Residue replacements in a minibinder for a Reyranella winged helix-turn-helix regulator

The site on this target posed the problem of binding a largely polar surface. Serines, a glutamine and several arginines and lysines were spread over helices, loops and a strand, with only scattered nonpolar side chains among them. Such groups are comfortable in water, and a binder has to compensate for the water it displaces. The target was a winged helix-turn-helix transcriptional regulator from a Reyranella species, possibly a single domain of it, and the binder was a helical minibinder of 91 residues. All structures and binding effects described here came from computation, not experiment.

Target sequence: MKETKMALELNDDDKVSLDGLIRTVMTVRETDPEMPAQTLYALLEIVKNPGITMIELQNKLNMSSAGTSRVVSRLSQIEKPNVPGLDFVLRSENLMDRRNKIVQPTPKGLAFVRKLLRKL

Starting binder sequence: DSEEDLEWYEQFIEDNIDTLIQLREKFRDGNPSAEEVESAISGLEEGLEEIEELAEEVENPEIKRQLRALAVQYRKYIRKYKRLLRRIRSS

The predicted pose of the binder on its target:
């Protein structure tokens, strides 16, 4: 019997490369099984750009100021009153513009992203 | 409510006010698409739900008053942008 031709499959090299992405996703899920994709994206941008302003981050995320603040709060020490966050980032004063705070990784957040990089 | 909680609420209120200011500026000077306006309305409705929940939970009467005032402003902007959306779809 003849096999039908294949239409929708990655080649073997792409499948091997995909294993790195799978391991990375599994590592994120070990820390926070419900982490939204935009929260992970924000963490990666903050680690890539330590001291990024909230406005700059908002533009990268394509979110409102309030939406960006919720994402950063989940990554911070306190997500909301009586709810701890991940403690991966810290929002602090921007001496140049106190309304536009800056965000930088914590040692814990930096270590977490390094762990992700090792899984690739 | 601790001093850290008060600081958290103040930051939350500031961020939500900034959202309204940014939307006003964005839509005043631009020609937003229906999709952009729909996204803004959805974000404001989500934000309003959160603001109302926090207003119910907070004990500090001044913070509660500020959250309730913010909710009123959110409702105004939601109505304003729903009217804008109808105008865009009518064009």
């Amino acid at each position: 019997m003849k096999e039908t031709k294949m239409a929708l499959e990655l080649n073997d090299d792409d499948k091997v490369s995909l294993d790195g992405l799978i391991r990375t996703v599994m590592t994120v899920r070990e820390t926070d099984p419900e982490m939204p994709a935009q929260t992970l994206y924000a963490l990666l941008e903050i680690v890539k750009n330590p001291g990024i302003t909230m406005i700059e981050l908002q533009n990268k995320l394509n979110m409102s100021s309030a939406g960006t603040s919720r994402v950063v709060s989940r990554l911070s020490q306190i997500e909301k009153p009586n709810v701890p966050g991940l403690d991966f980032v810290l929002r602090s004063e921007n001496l140049m513009d106190r309304r536009n705070k800056i965000v930088q990784p914590t040692p814990k957040g930096l270590a977490f992203v390094r762990k992700l990089l090792r899984k690739l | 409510d601790s001093e850290e909680d008060l600081e958290w609420y103040e930051q939350f209120i500031e961020d939500n006010i900034d959202t309204l200011i940014q939307l006003r500026e964005k839509f005043r000077d631009g020609n937003p698409s229906a999709e952009e306006v729909e996204s803004a309305i959805s974000g404001l409705e989500e934000g309003l739900e959160e603001i109302e929940e926090l207003a119910e939970e907070v004990e500090n009467p001044e913070i509660k008053r500020q959250l309730r005032a913010l909710a009123v402003q959110y409702r105004k902007y939601i109505r304003k942008y729903k009217r804008l959306l109808r105008r865009i779809r009518s064009s």

The starting design met the target mainly through its first helix. Binder residues Asp5, Trp8 and Tyr9 gathered around the target loop containing Pro81, while Gln11 and Asp15 reached the target's Arg91. Further along, the binder's Thr19 lay against the target's Ser64 and hydrogen-bonded to the backbone of Ser65 and Ala66, and its Gln22 hydrogen-bonded to the target's Gln58. From the second helix, Glu50 formed a salt bridge with the target's Arg70. Each mutant carried one replacement in the binder and was compared with the template, meaning the best design up to that point.

For the Tyr9→Arg mutant, binding to the target was predicted to be far worse. Tyr9, in the first helix, had rested against the target's Pro81, and with arginine there the complex could not be modelled reliably. Aromatic rings stack well on proline, so a flexible, charged side chain was probably a poor substitute for that flat face.

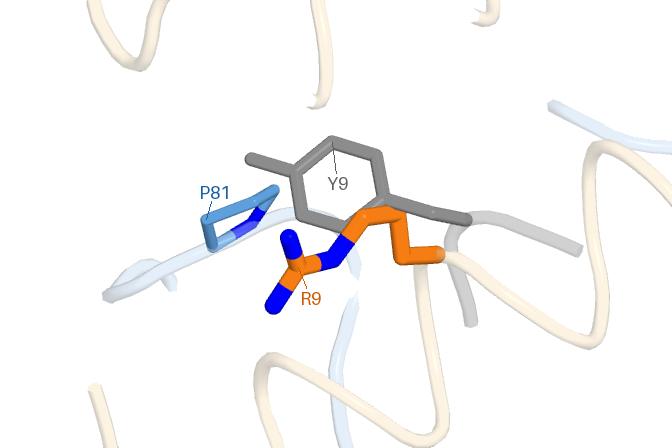
Tyr9→Arg beside the target's Pro81, with the old side chain in gray, the new one in orange and target residues in blue. These views use one predicted model apiece and draw its polar contacts as dashes; the text follows the consensus of the predictions, so the two can differ.

Relative to the template, Glu14→Asp seemed to leave predicted complex formation unaffected. Glu14, in the first helix, had no consistent partner, whereas the shorter aspartate lay against the target's Arg98 and formed a salt bridge with it. The binder's Asp15 also gained a salt bridge to the target's Lys101. These ion pairs may have been worth little more than the hydration they replaced, and Glu14 was retained.

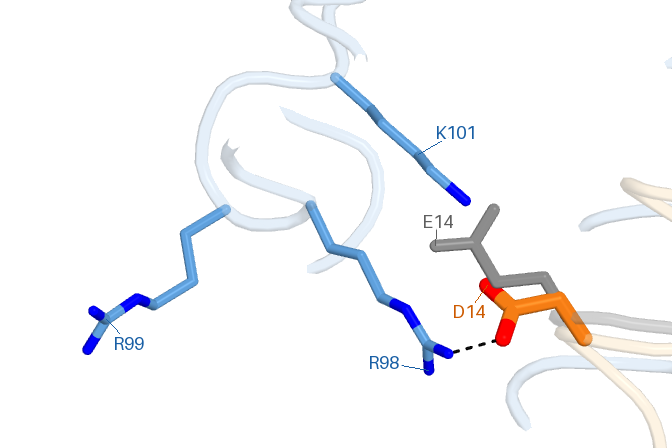
Glu14→Asp with the target's Arg98, Arg99 and Lys101.

Once Gly47→Asn was made, the modelled interaction stayed about as strong as in the template. Gly47, in the second helix, had made no lasting contact, and asparagine reached across to hydrogen-bond with the target's Arg70. There was evidently room for a small polar side chain, but this neutral bond brought no clear benefit and the replacement was not kept.

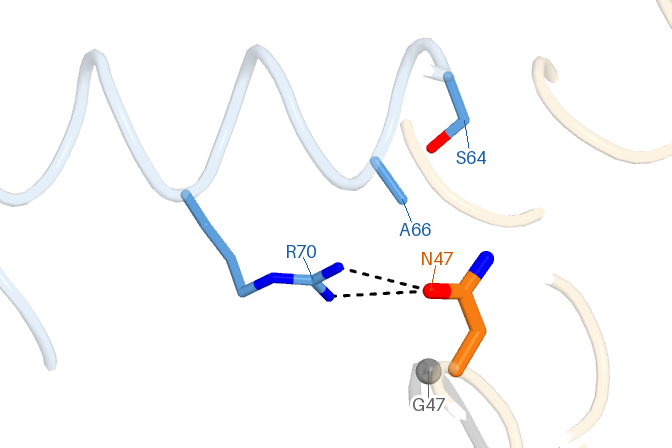
Gly47→Asn with the target's Ser64, Ala66 and Arg70.

The Trp8→Thr mutant was predicted to bind far less well. Trp8, in the first helix, had covered the target's Glu79, Lys80 and Pro81 and hydrogen-bonded to the backbone of Glu79. The mutant had no dependable placement on the target. Threonine is small and branched, and it presumably could not span the loop surface that the indole had covered.

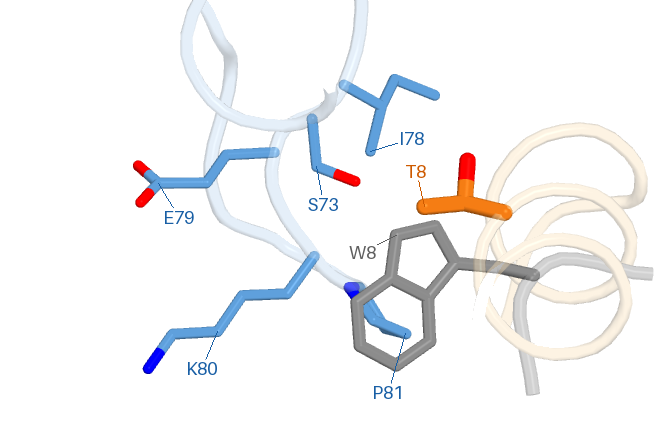
Trp8→Thr with the target's Ser73, Ile78, Glu79, Lys80 and Pro81.

Tyr74→Trp appeared to disfavor complex formation in the predictions. Tyr74, in the third helix, only grazed the target's Ala66, and the tryptophan version left the binding arrangement uncertain. So slight a contact did not explain the loss, although the larger ring may have crowded the interface or the binder's own helices.

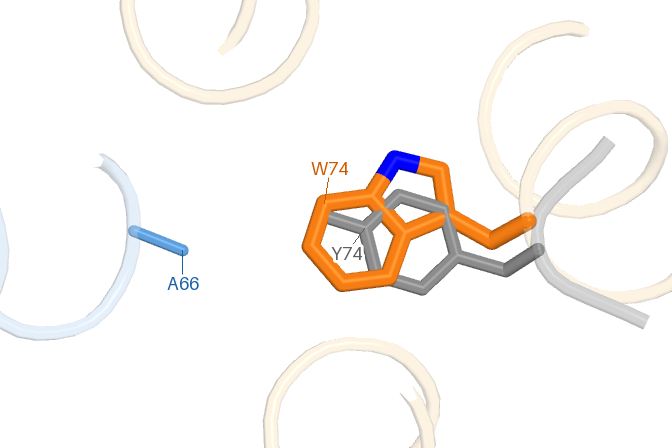
Tyr74→Trp near the target's Ala66.

With Trp8→Phe in place, the computed interaction was preserved at about the template's level. Phenylalanine still lay against the target's Lys80 and Pro81 but gave up the contact and hydrogen bond with Glu79. The binder's Gln11 and Asp15 also lost their respective packing and salt bridge with the target's Arg91. Together with the threonine result, this suggested that an aromatic face mattered more at position 8 than the indole's hydrogen bond. The template kept its tryptophan.

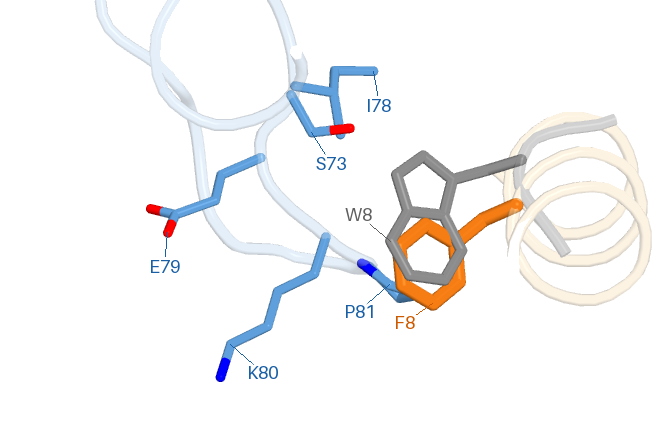
Trp8→Phe with the target's Ser73 and the loop from Ile78 to Pro81.

For the Asp5→Ala mutant, predicted binding was essentially unchanged. Both side chains, near the beginning of the first helix, touched the target's Pro81. Proline offers no charge for a carboxylate to pair with, so a methyl group apparently served equally well. Asp5 stayed in the template.

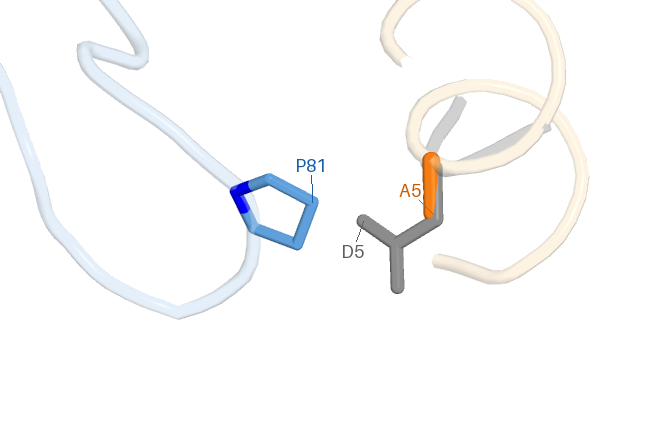
Asp5→Ala beside the target's Pro81.

Compared with the template, Gln22→Asp was predicted to disfavor complex formation. Gln22, in the first helix, had hydrogen-bonded to the target's Gln58, and the mutant could not be positioned with any certainty. Aspartate is shorter than glutamine and cannot donate a hydrogen bond, so it may have been unable to maintain that pairing.

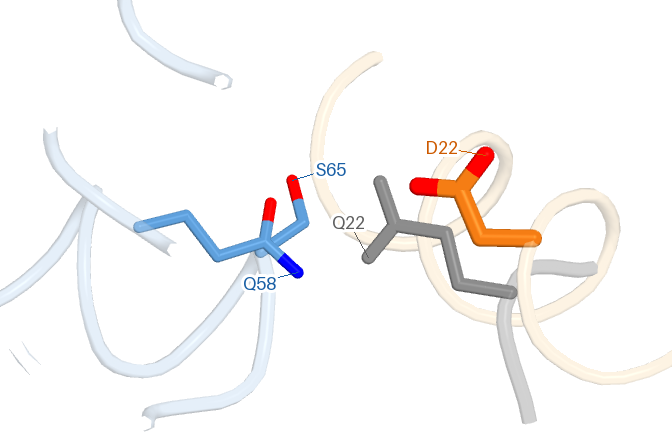
Gln22→Asp with the target's Gln58 and Ser65.

Once Gly47→Asp was made, the predicted interaction was strengthened. Where glycine had offered no side chain, aspartate formed a salt bridge with the target's Arg70. Asparagine, of nearly the same size, had reached the same arginine without a gain, which pointed to the negative charge as the useful feature. This mutant became the template.

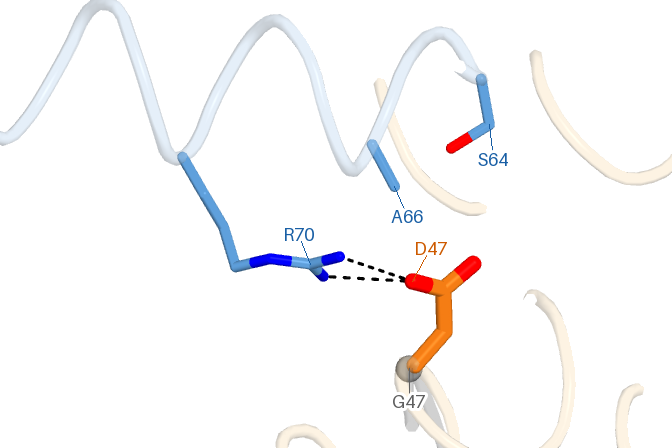
Gly47→Asp with the target's Ser64, Ala66 and Arg70.

For the Asp15→Phe mutant, modelled binding was much poorer. In the template, Asp15 sat midway along the first helix, lying against and hydrogen-bonding to the target's Ser69, making a backbone hydrogen bond to Ser65 and forming a salt bridge with Arg91. Phenylalanine produced no trustworthy model of the complex. A side chain with no polar group may have been unable to compensate for covering these polar neighbors.

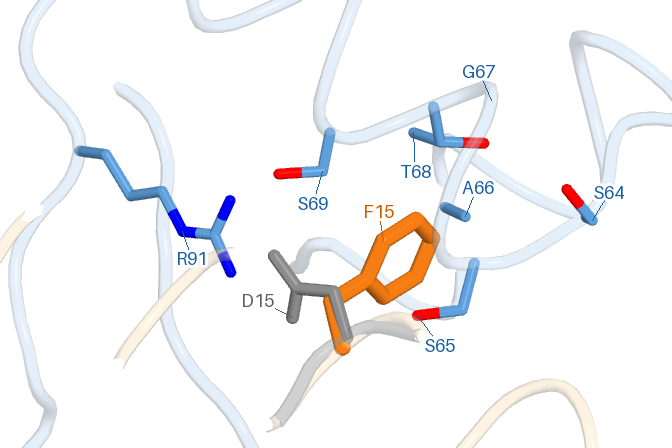
Asp15→Phe, laid onto the template's pose, with the target's Ser64 through Ser69 and Arg91.

Asp15→Arg seemed strongly to disfavor the predicted complex. The aspartate's contacts with the target's Ser65, Ser69 and Arg91 gave way to a binder with no well-defined placement. Reversing the charge would have put a long cation next to Arg91, making repulsion a plausible cause.

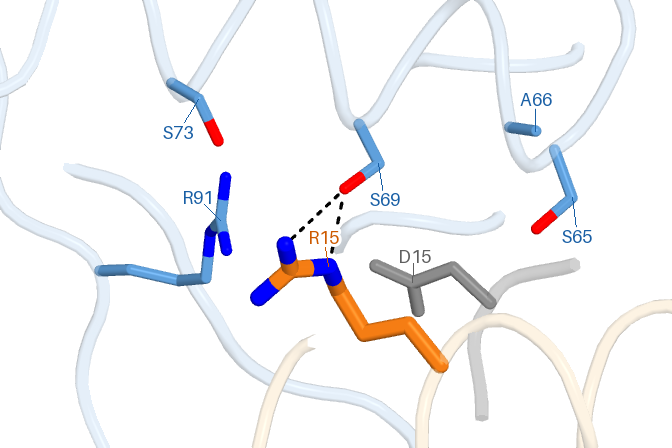
Asp15→Arg with the target's Ser65, Ala66, Ser69, Ser73 and Arg91.

After Asn16→Thr, the computed interaction was weaker. Asn16, in the first helix, had only brushed the target's Ala66, while threonine pressed against it more fully. The added contact did not account for the result. Threonine's branching close to the backbone may have suited the helix or the available space less well.

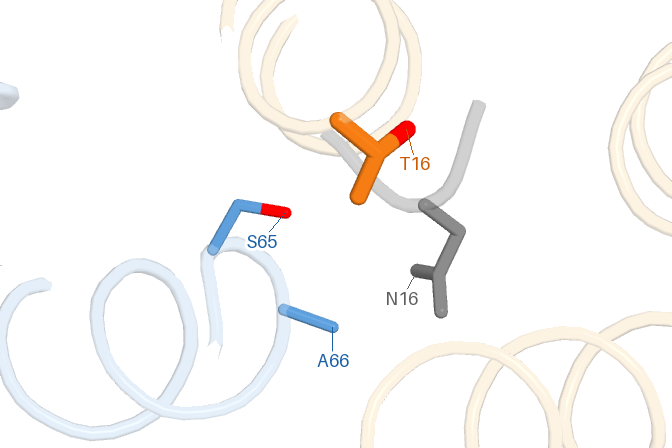
Asn16→Thr with the target's Ser65 and Ala66.

The Gln22→Met mutant was expected to bind far worse than the template. Methionine has roughly the reach of glutamine but lacks the amide that had hydrogen-bonded to the target's Gln58, and no reliable binding arrangement emerged. Since both a short acid and a long nonpolar chain had fared worse, the position appeared to need length and hydrogen-bonding ability together.

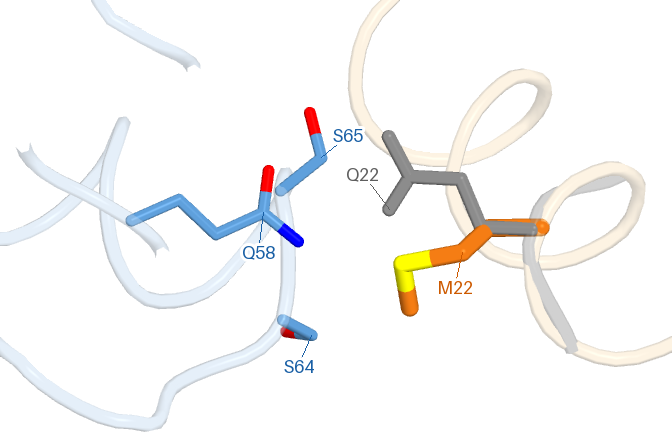
Gln22→Met, laid onto the template's pose, with the target's Gln58, Ser64 and Ser65.

Relative to the template, Asp47→Ile was predicted to hinder complex formation severely. It removed the carboxylate paired with the target's Arg70, and the binder's position became uncertain. The missing salt bridge was unlikely to be the whole cause, because glycine and asparagine had both been tolerated. A bulky, branched hydrocarbon probably also fitted badly beside the arginine.

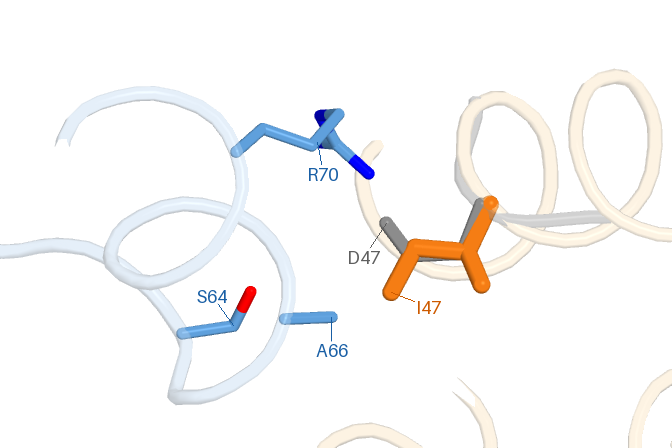
Asp47→Ile, laid onto the template's pose, with the target's Ser64, Ala66 and Arg70.

Once Asp15→Tyr was made, the modelled interaction grew stronger. Tyrosine lay across the target's Met54, Ser65 and Ser69 and kept the backbone hydrogen bond to Ser65. The hydrogen bond to Ser69 and the salt bridge to Arg91 disappeared, as did the packing of the binder's Gln11 on Arg91. Broader packing, now including a methionine, seemingly outweighed those losses. Phenylalanine's poor showing implied that the hydroxyl mattered too, although no specific partner for it was apparent. This mutant was carried forward as the template.

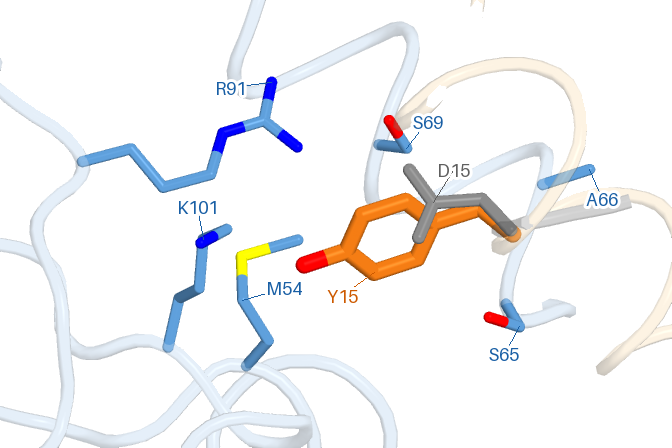
Asp15→Tyr with the target's Met54, Ser65, Ala66, Ser69, Arg91 and Lys101.

For the Tyr15→Trp mutant, predicted binding was far worse. Tryptophan touched the same target residues, Met54, Ser65 and Ser69, but the backbone hydrogen bond to Ser65 was gone. The wider ring may have pushed the helix out of position, and like phenylalanine it lacked a hydroxyl.

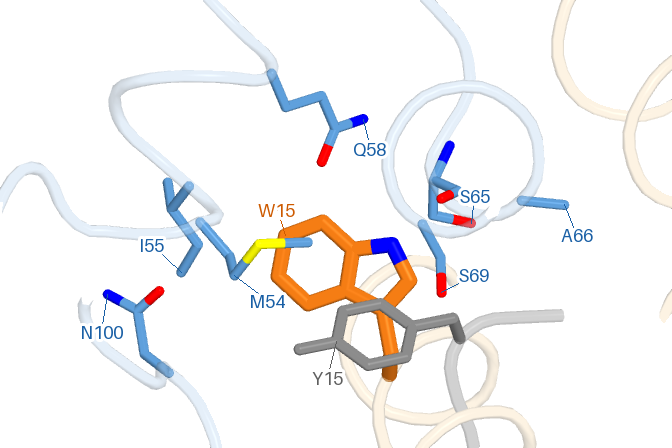
Tyr15→Trp with the target's Met54, Ile55, Gln58, Ser65, Ala66, Ser69 and Asn100.

Tyr15→Asn appeared to make the computed complex less favorable. Asparagine hydrogen-bonded to the target's Ser65 and Ser69 and stayed against Ser69, but it no longer packed against Met54 or Ser65. A small polar residue could thus satisfy the serines, yet apparently could not make up for the surface the tyrosine ring had covered.

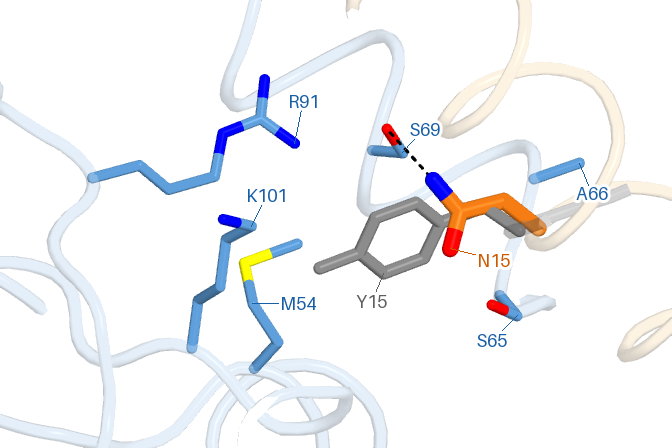
Tyr15→Asn with the target's Met54, Ser65, Ala66, Ser69, Arg91 and Lys101.

With Glu50→Ala, the predicted interaction was strengthened. Glu50, in the second helix, had formed a salt bridge with the target's Arg70, which alanine scarcely reached. Elsewhere, the binder's Glu53 and Glu57 gained salt bridges to the target's Lys80, and its Gln11 returned to Arg91. With Asp47 already paired to Arg70, the glutamate may have been redundant, and trimming it may have let the helix settle toward Lys80. This mutant became the template.

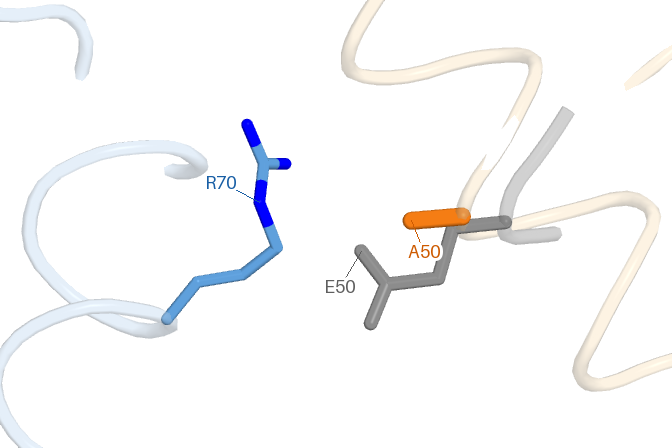
Glu50→Ala beside the target's Arg70.

For the Tyr15→Asp mutant, binding was predicted to be worse. Aspartate recovered its hydrogen bond to the target's Ser69 and its salt bridge to Arg91, and kept the backbone bond to Ser65, but lost Met54. The binder's Gln11 gained a hydrogen bond to the target's Lys101 and its Glu46 a salt bridge to Arg70, while its Glu57 let go of Lys80. The added polar contacts apparently did not match tyrosine's packing, in agreement with the earlier comparison of these residues, so Tyr15 was retained.

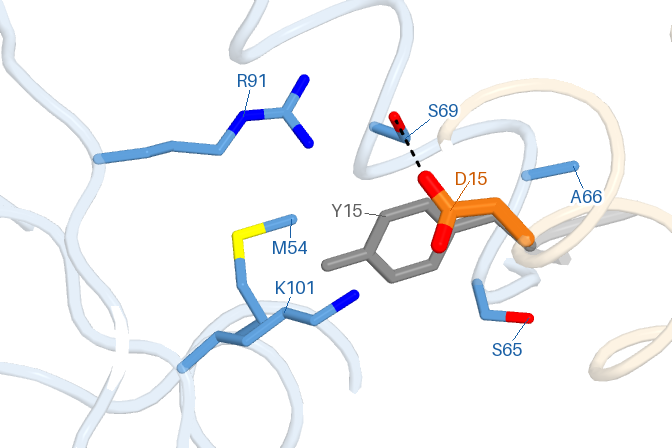
Tyr15→Asp with the target's Met54, Ser65, Ala66, Ser69, Arg91 and Lys101.

The best design overall combined Gly47→Asp, Asp15→Tyr and Glu50→Ala. It was predicted to bind far better than the starting design, and its interface was modelled with confidence.

Final binder sequence: DSEEDLEWYEQFIEYNIDTLIQLREKFRDGNPSAEEVESAISGLEEDLEAIEELAEEVENPEIKRQLRALAVQYRKYIRKYKRLLRRIRSS

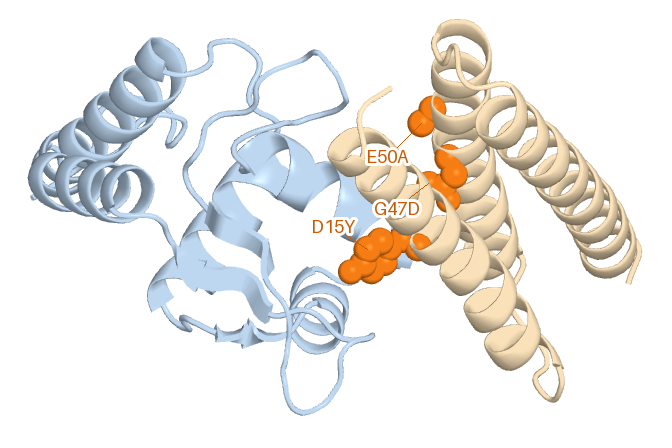
The whole final complex, with the target in pale blue, the binder in pale orange and side chains that differ from the start as orange spheres.

The predictions favored a first helix with aromatic side chains at positions 8 and 9 against the target's Pro81 loop. Tryptophan or phenylalanine served at 8, and position 5 accepted alanine as readily as aspartate. Position 15 favored tyrosine in particular, lying over the target's Met54, Ser65 and Ser69, with small polar residues behind it. Position 22 favored glutamine opposite the target's Gln58. The binder's Gln11 and Thr19 also contacted the target in the final model but were never varied. On the second helix, the predictions favored aspartate at 47 for the target's Arg70 and, with that in place, alanine at 50, an arrangement in which the binder's Glu53 and Glu57 paired with the target's Lys80.

The predictions weighed most heavily against threonine at binder position 8, arginine at 9 or 15, phenylalanine or tryptophan at 15, methionine at 22 and isoleucine at 47. They also disfavored threonine at 16, aspartate at 22 and tryptophan at 74. Extra hydrogen bonds and salt bridges did not reliably improve predicted binding, and this site appeared to reward them only when the side chain's size and shape also fitted.